# Substitutions in a nanobody designed against a DUF3006 protein

The starting design was a 125-residue nanobody (VHH), modelled with its CDR2 and CDR3 loops against the strands and an adjoining loop of a DUF3006 domain-containing protein from Bacillaceae. All structures here were computed, so every effect on binding is a prediction rather than a measurement.

Target sequence: MNKYRLDRFEGTFAILVHEEAGGNELPVLKERLVASAKPGDILIIDFDSMGSLKHVEILPEVKKMENA

Starting nanobody: QVQLVESGGGSVQAGGSLRLSCAASGQTSSIAAYGWFRQAPGKEREGVAALMIVDGGRYYADSVKGRFTVSLDNAKNTVYLQMNSLKPEDTALYYCAAATVFPGYLMQEEGYDYWGQGTQVTVSA

Folding the sequences together gives this model.
């Protein structure tokens, strides 16, 4: 329930997609995310019991082995 | 534009229950979160409960946990606050609010773009 895909930036907003909840979108102020987040990243986002943003982390991806 | 209209306030004895309603109209598809706030005489307005639309997450101030429940009827675009086991300390003007962007907090009034007129709840000892 706390995994979001960063879909795109729209001005000062980042549009996150909650794929486990039917692909619903959540616009968030870009400044609330880690600076290195980019479209395509999977983010772990934690909220405290009062709904404040507690933690944002980029989930490491398992890269394909590139046949170079 | 979003308009919010609260109803369901009134007077009740301690231990009683009330259900507040907040009918949303206009561009409701743009709403990212709903919040319920309250302001008692001589106090600052405080967050009570909130609902995050993206995942249906529900959040509560510690003073109301276990007693209050926030919910949404999507078909009616109506947010409810069920208030059980009411105490005199719950006496306040209750406001519904809506935010179109998640600002990082749900219990801070600065993040909410739209507000209702408020509905009075009075709990007598």
């Amino acid at each position: 329930m706390n995994k979001y895909r960063l879909d795109r930036f729209e001005g000062t907003f980042a549009i996150l997609v909650h794929e486990e909840a039917g692909g619903n979108e959540l616009p968030v102020l870009k400044e609330r995310l880690v600076a290195s987040a980019k479209p395509g990243d999977i983010l772990i986002i934690d909220f405290d019991s009062m709904g404040s943003l507690k933690h944002v982390e980029i989930l490491p991806e398992v890269k394909k082995m590139e046949n170079a | 534009q979003v308009q919010l209209v609260e109803s369901g306030g009134g007077s009740v004895q301690a231990g009683g229950s009330l259900r507040l309603s907040c009918a949303a109209s206009g561009q409701t598809s743009s709403i990212a979160a709903y919040g319920w706030f309250r302001q008692a005489p001589g106090k600052e307005r405080e967050g009570v409960a909130a609902l995050m639309i993206v995942d249906g997450g529900r959040y509560y101030a510690d003073s109301v946990k276990g007693r209050f429940t926030v919910s949404l009827d999507n078909a009616k675009n109506t947010v409810y606050l069920q208030m059980n086991s009411l105490k005199p300390e719950d006496t306040a003007l209750y406001y519904c609010a809506a935010a179109t962007v998640f600002p990082g907090y749900l219990m801070q009034e600065e993040g909410y773009d739209y507000w209702g007129q408020g509905t009075q709840v009075t709990v007598s000892a």

Numbering is sequential along each chain and follows no antibody scheme. In the binder's CDR3, V101 and F102 lay along the target's L26 to L29 strand, while G104 to M107 followed its M50 to L53 loop. In CDR2, V54 sat by target Y4, N24 and L26, and both M52 and Y59 met target F47. Binder A32 touched target P27, and framework K65 hydrogen-bonded to target S49.

Each step was compared with the parent sequence, the best design up to that point.

## Step 1: D to G at position 55

Substituting D to G at position 55 was predicted to be damaging. This CDR2 aspartate had only grazed target M1, Y4 and H18, yet the variant could not be placed reliably. Such light contacts explain little, though glycine may have loosened the loop.

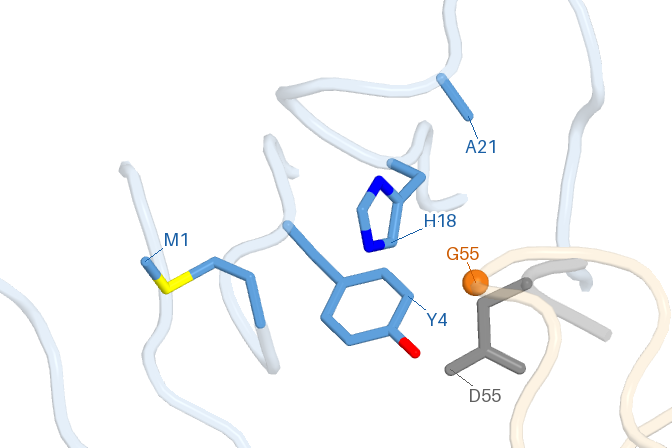
D (gray) to G (orange) at position 55, with target M1, Y4, H18 and A21 in blue. Only one of the repeated predictions is pictured each time, with dashes for its possible hydrogen bonds; a bond that most other predictions lack is treated as absent in the text.

## Step 2: F to Y at position 102

With F to Y at position 102, the nanobody was predicted to bind more tightly. The ring still lay against target L26, V28 and F47, and the backbone bond to target P27 remained. Packing against target L53 gave way to hydrogen bonds with the G51 and L53 backbone, suggesting that the added hydroxyl found polar partners at the edge of a hydrophobic patch. This variant became the parent sequence.

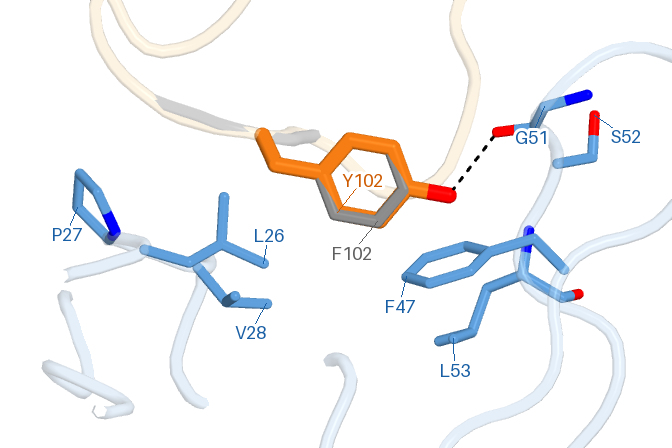
F to Y at position 102, with target residues including L26, V28, F47, G51 and L53.

## Step 3: V to P at position 54

V to P at position 54 scored far below the parent sequence. Proline kept the contacts with target N24 and L26 and added E25, but lost valine's packing against Y4 and H18. New contacts from binder D55 and Y60 did not compensate. Proline's constrained ring probably fitted this CDR2 site poorly.

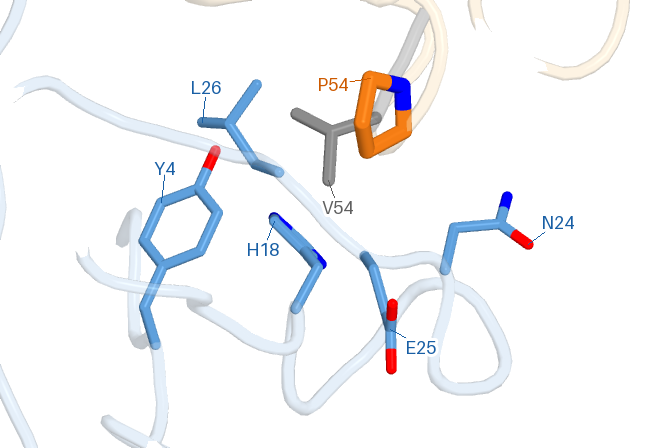
V to P at position 54, beside target Y4, H18, N24, E25 and L26.

## Step 4: M to G at position 107

After M to G at position 107, the design was predicted to bind more weakly. The CDR3 methionine had rested against target M50, which glycine hardly reached. Losing that hydrophobic contact apparently outweighed gains at binder D55 and Y60.

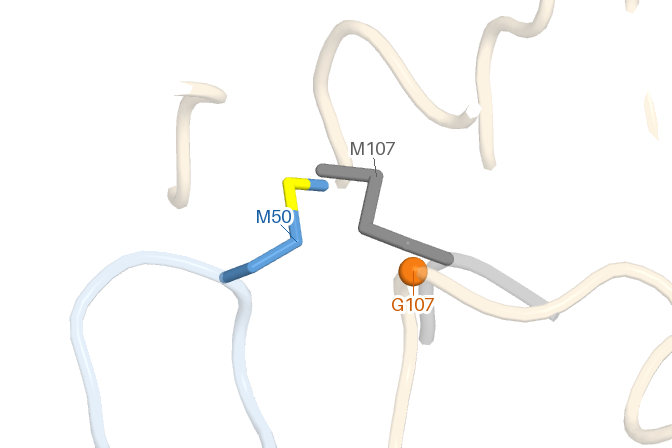
M to G at position 107, with target M50.

## Step 5: T to M at position 100

T to M at position 100 was predicted to be tolerated, scoring about level with the parent sequence, which was retained. Both residues only brushed target P27, so the longer CDR3 side chain seemingly found nothing more to engage.

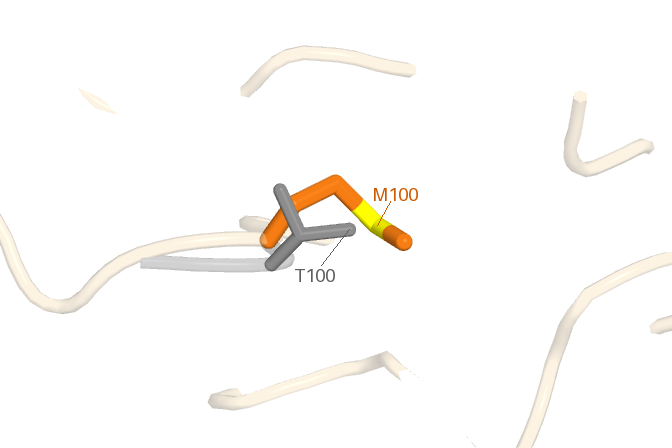
T to M at position 100, with no target residue near enough to draw.

## Step 6: Y to L at position 59

The variant with Y to L at position 59 was predicted to bind far worse. Tyrosine had spanned target F47, S49, M50 and G51, whereas leucine yielded no dependable model of the complex. Hydrophobicity alone seemed unable to replace a broad, flat ring against this loop.

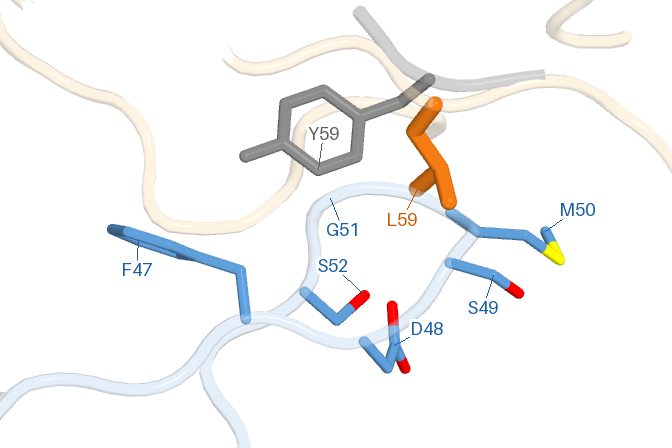
Y to L at position 59, overlaid on the parent's pose beside target F47 through S52.

## Step 7: M to Y at position 52

M to Y at position 52 was predicted to be severely damaging. Methionine had leaned against target F47, and with tyrosine the binding arrangement became uncertain. A flexible side chain may fit here where a bulky ring cannot.

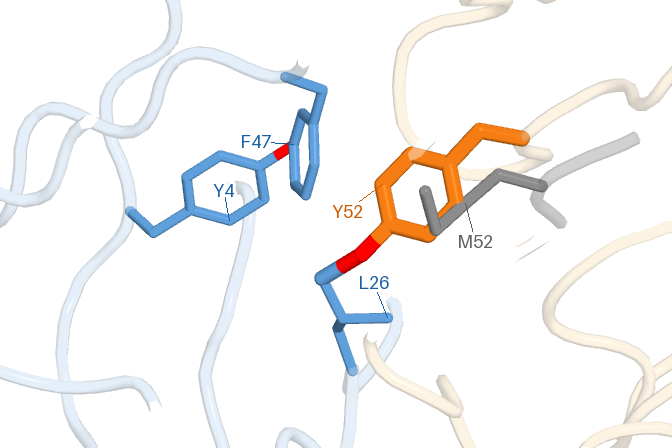
M to Y at position 52, with target Y4, L26 and F47.

## Step 8: V to L at position 54

V to L at position 54 scored below the parent sequence. Leucine kept valine's neighbours and also reached target L16 and V17, while binder D55 and Y60 gained hydrogen bonds. However, the backbone bond to target N24 disappeared, and binder V101 lost target V28 and L29. The larger residue may have shifted the binder at CDR3's expense.

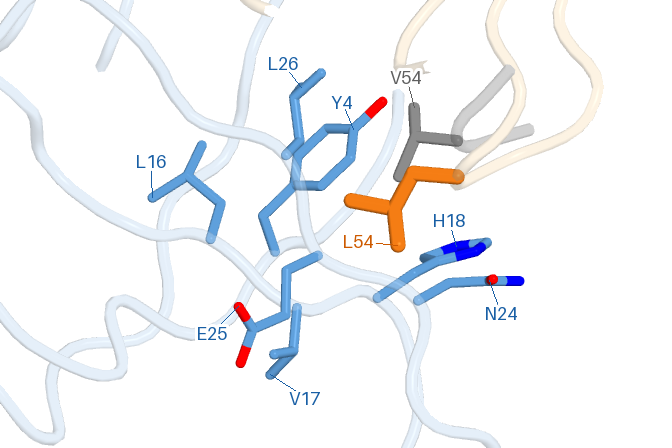
V to L at position 54, among target Y4, L16 to H18 and N24 to L26.

## Step 9: G to Q at position 104

With G to Q at position 104, the nanobody was predicted to bind much more weakly. Glutamine preserved the backbone pairing with target L53 and added hydrogen bonds to R32 and L53. Elsewhere, binder Y59 lost target F47 and S49, and binder V101 lost target P27. Making room for a side chain probably disturbed packing worth more than the new bonds.

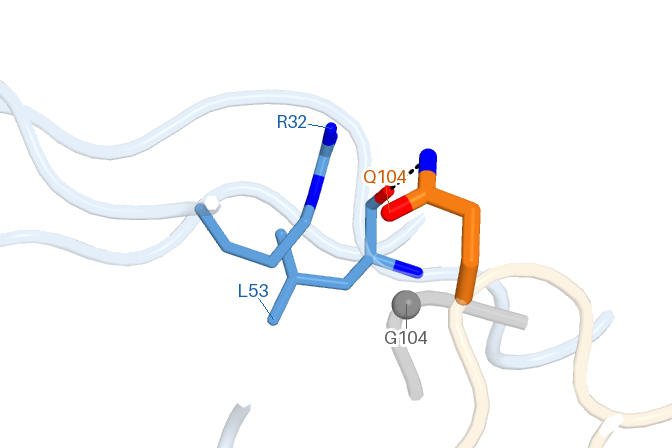
G to Q at position 104, with target R32 and L53.

## Step 10: Y to V at position 105

Y to V at position 105 scored far below the parent sequence. Tyrosine had lain against target S52, which valine scarcely touched. Binder Y102 gained contact with target R32, while binder V101 lost target L29, hinting that the smaller residue changed how CDR3 sat.

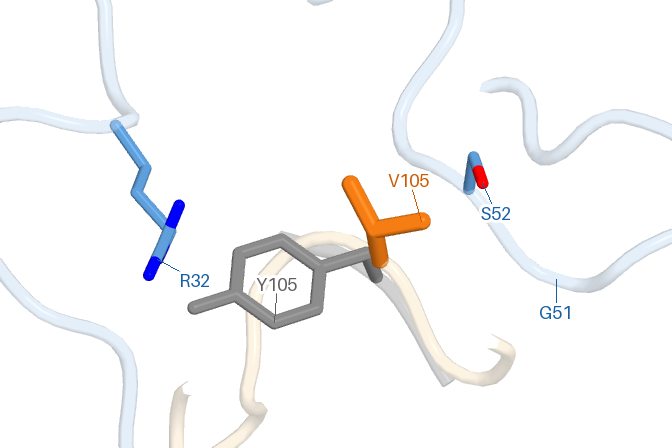
Y to V at position 105, near target R32, G51 and S52.

## Step 11: Y to A at position 59

The substitution Y to A at position 59 was predicted to be highly damaging, and it left no trustworthy placement of the binder. A methyl group presumably could not cover the surface that tyrosine had occupied on target F47 and S49 to G51.

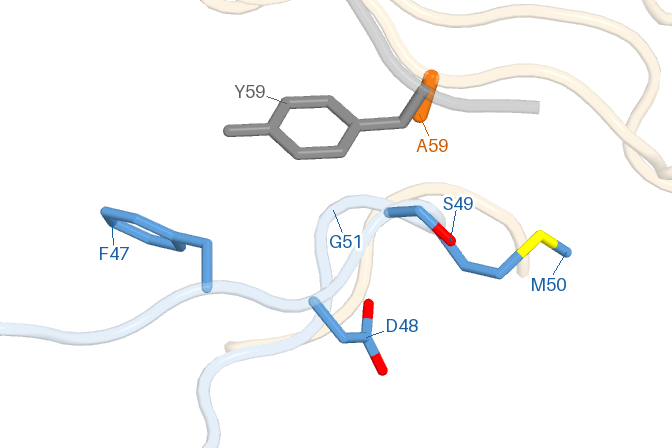
Y to A at position 59, beside target F47 through G51.

## Step 12: Y to V at position 102

Following Y to V at position 102, the design was predicted to bind much worse. No reliable complex emerged. Valine lacks the hydroxyl that had bonded to the backbone of target G51 and L53, and it was probably too short to fill the space among target L26, V28 and F47.

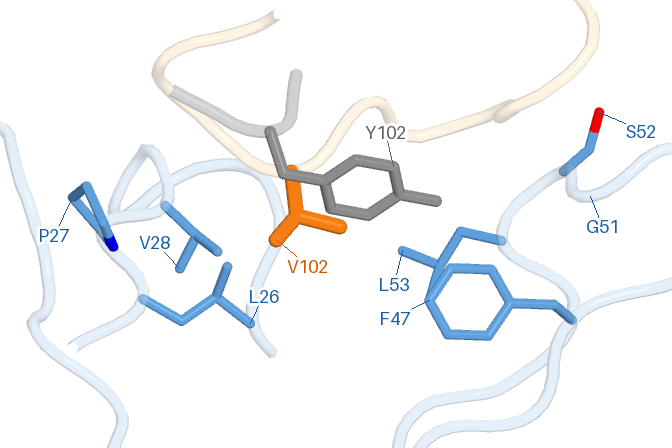
Y to V at position 102, with target L26 to V28, F47 and G51 to L53.

## Step 13: M to F at position 107

M to F at position 107 scored below the parent sequence. Phenylalanine still met target M50, but binder Y59 lost its contacts with target F47 and S49. Taken with the glycine result, this suggested that methionine supplied enough reach without displacing its neighbours.

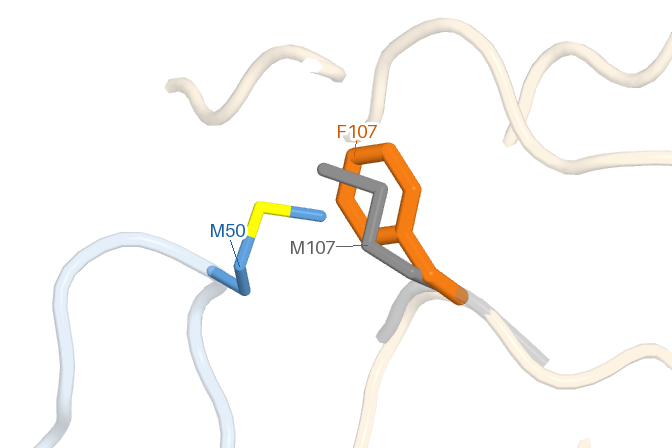
M to F at position 107, beside target M50.

## Step 14: T to F at position 100

T to F at position 100 was predicted to be tolerated, with no clear gain, and was not carried forward. Like threonine, the ring only skimmed target P27. Additional contacts from binder V54 and Y60 made no evident difference.

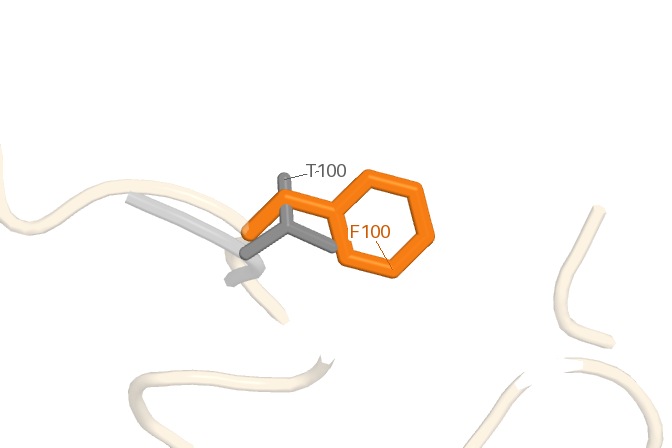
T to F at position 100, with no target residue close enough to show.

## Step 15: V to R at position 54

The nanobody carrying V to R at position 54 was predicted to bind far more weakly. Valine had nestled among target Y4, H18, N24 and L26, but the arginine variant could not be positioned with confidence. A long, charged side chain likely suited this compact, partly hydrophobic site badly.

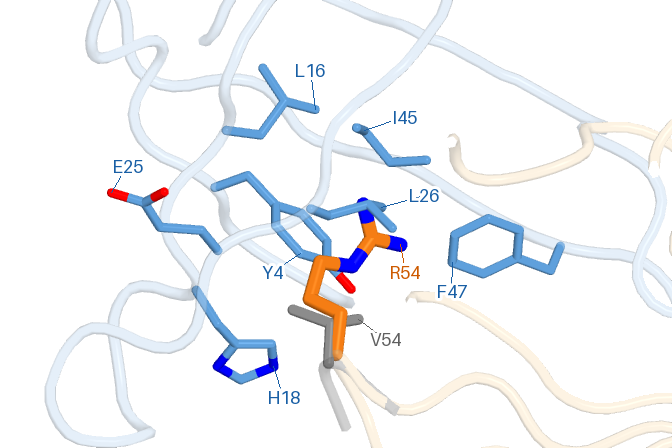
V to R at position 54, overlaid on the parent's pose with target residues including Y4, H18, L26 and F47.

## Step 16: Y to N at position 59

Y to N at position 59 scored far below the parent sequence and gave no convincing binding geometry. Polar asparagine thus joined leucine and alanine in failing to replace tyrosine, supporting the inference that target F47 and the adjacent loop favored a large aromatic face.

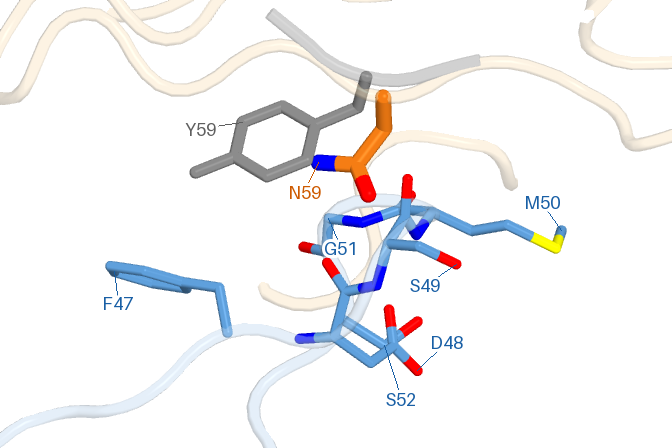
Y to N at position 59, overlaid on the parent's pose near target F47 through S52.

## Step 17: G to D at position 104

G to D at position 104 was predicted to be strongly damaging. Glycine had paired backbone to backbone with target L53, whereas aspartate left the complex ill defined, despite the positive charge of target R32 nearby. As with glutamine, the side chain may have hindered a close approach.

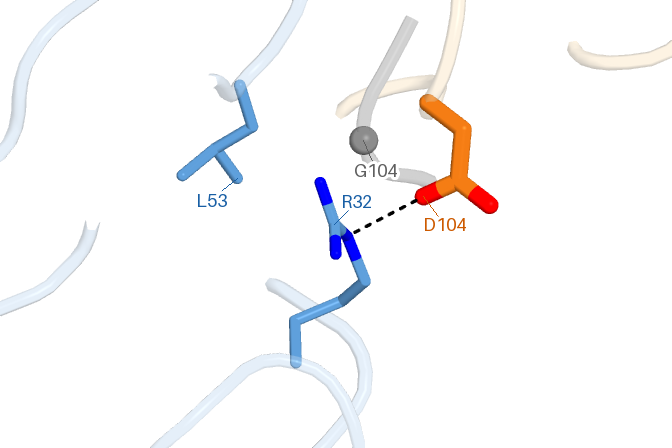
G to D at position 104, beside target R32 and L53.

## Step 18: V to E at position 101

With V to E at position 101, the design was predicted to bind far worse. Glutamate kept contact with target F13 and P27 but lost V28 and L29. Placing a charge on this hydrophobic patch was probably costly, and gains at binder D55 and Y60 did not offset it.

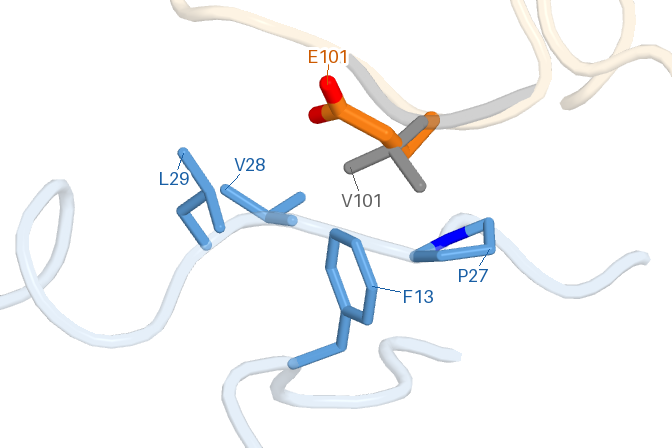
V to E at position 101, with target F13, P27, V28 and L29.

## Step 19: P to R at position 103

P to R at position 103 was predicted to be advantageous and was kept. Arginine preserved the backbone hydrogen bond to target R32 and settled against target L29, which binder V101 no longer contacted. Its long aliphatic stem may have covered that leucine well, though freeing the backbone from proline could also have helped.

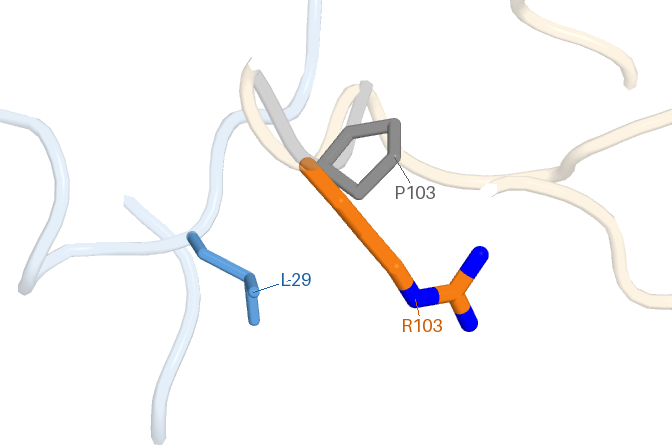
P to R at position 103, with target L29.

## The resulting design and what the predictions favor

The best design overall combined F to Y at position 102 with P to R at position 103. It was predicted to bind much more tightly than the start, with moderate confidence in its modelled interface.

Final nanobody: QVQLVESGGGSVQAGGSLRLSCAASGQTSSIAAYGWFRQAPGKEREGVAALMIVDGGRYYADSVKGRFTVSLDNAKNTVYLQMNSLKPEDTALYYCAAATVYRGYLMQEEGYDYWGQGTQVTVSA

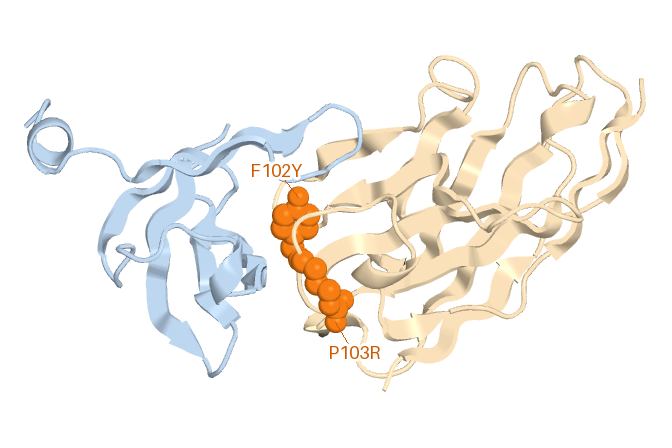
The final complex, with the target pale blue, the binder pale orange and the substituted Y102 and R103 side chains as orange spheres.

For this target, the predictions favor a CDR3 that joins hydrophobic packing to hydrogen bonds with the target's backbone. That means nonpolar valine at binder position 101, tyrosine at 102 to bridge the target's strand and loop, arginine at 103 against target L29, and glycine at 104. Flexible methionine is preferred at 107. Tyrosine is preferred over valine at 105, although its contact with target S52 was absent from the final model.

In CDR2, they favor methionine at 52, compact valine at 54 and aromatic tyrosine at 59. Enlarging position 100 in CDR3 appears to offer little. The predictions argue against removing the binder's interface tyrosines, placing charge at 54 or 101, and adding bulk at 52, 54, 104 or 107, even when the larger residue makes new local contacts.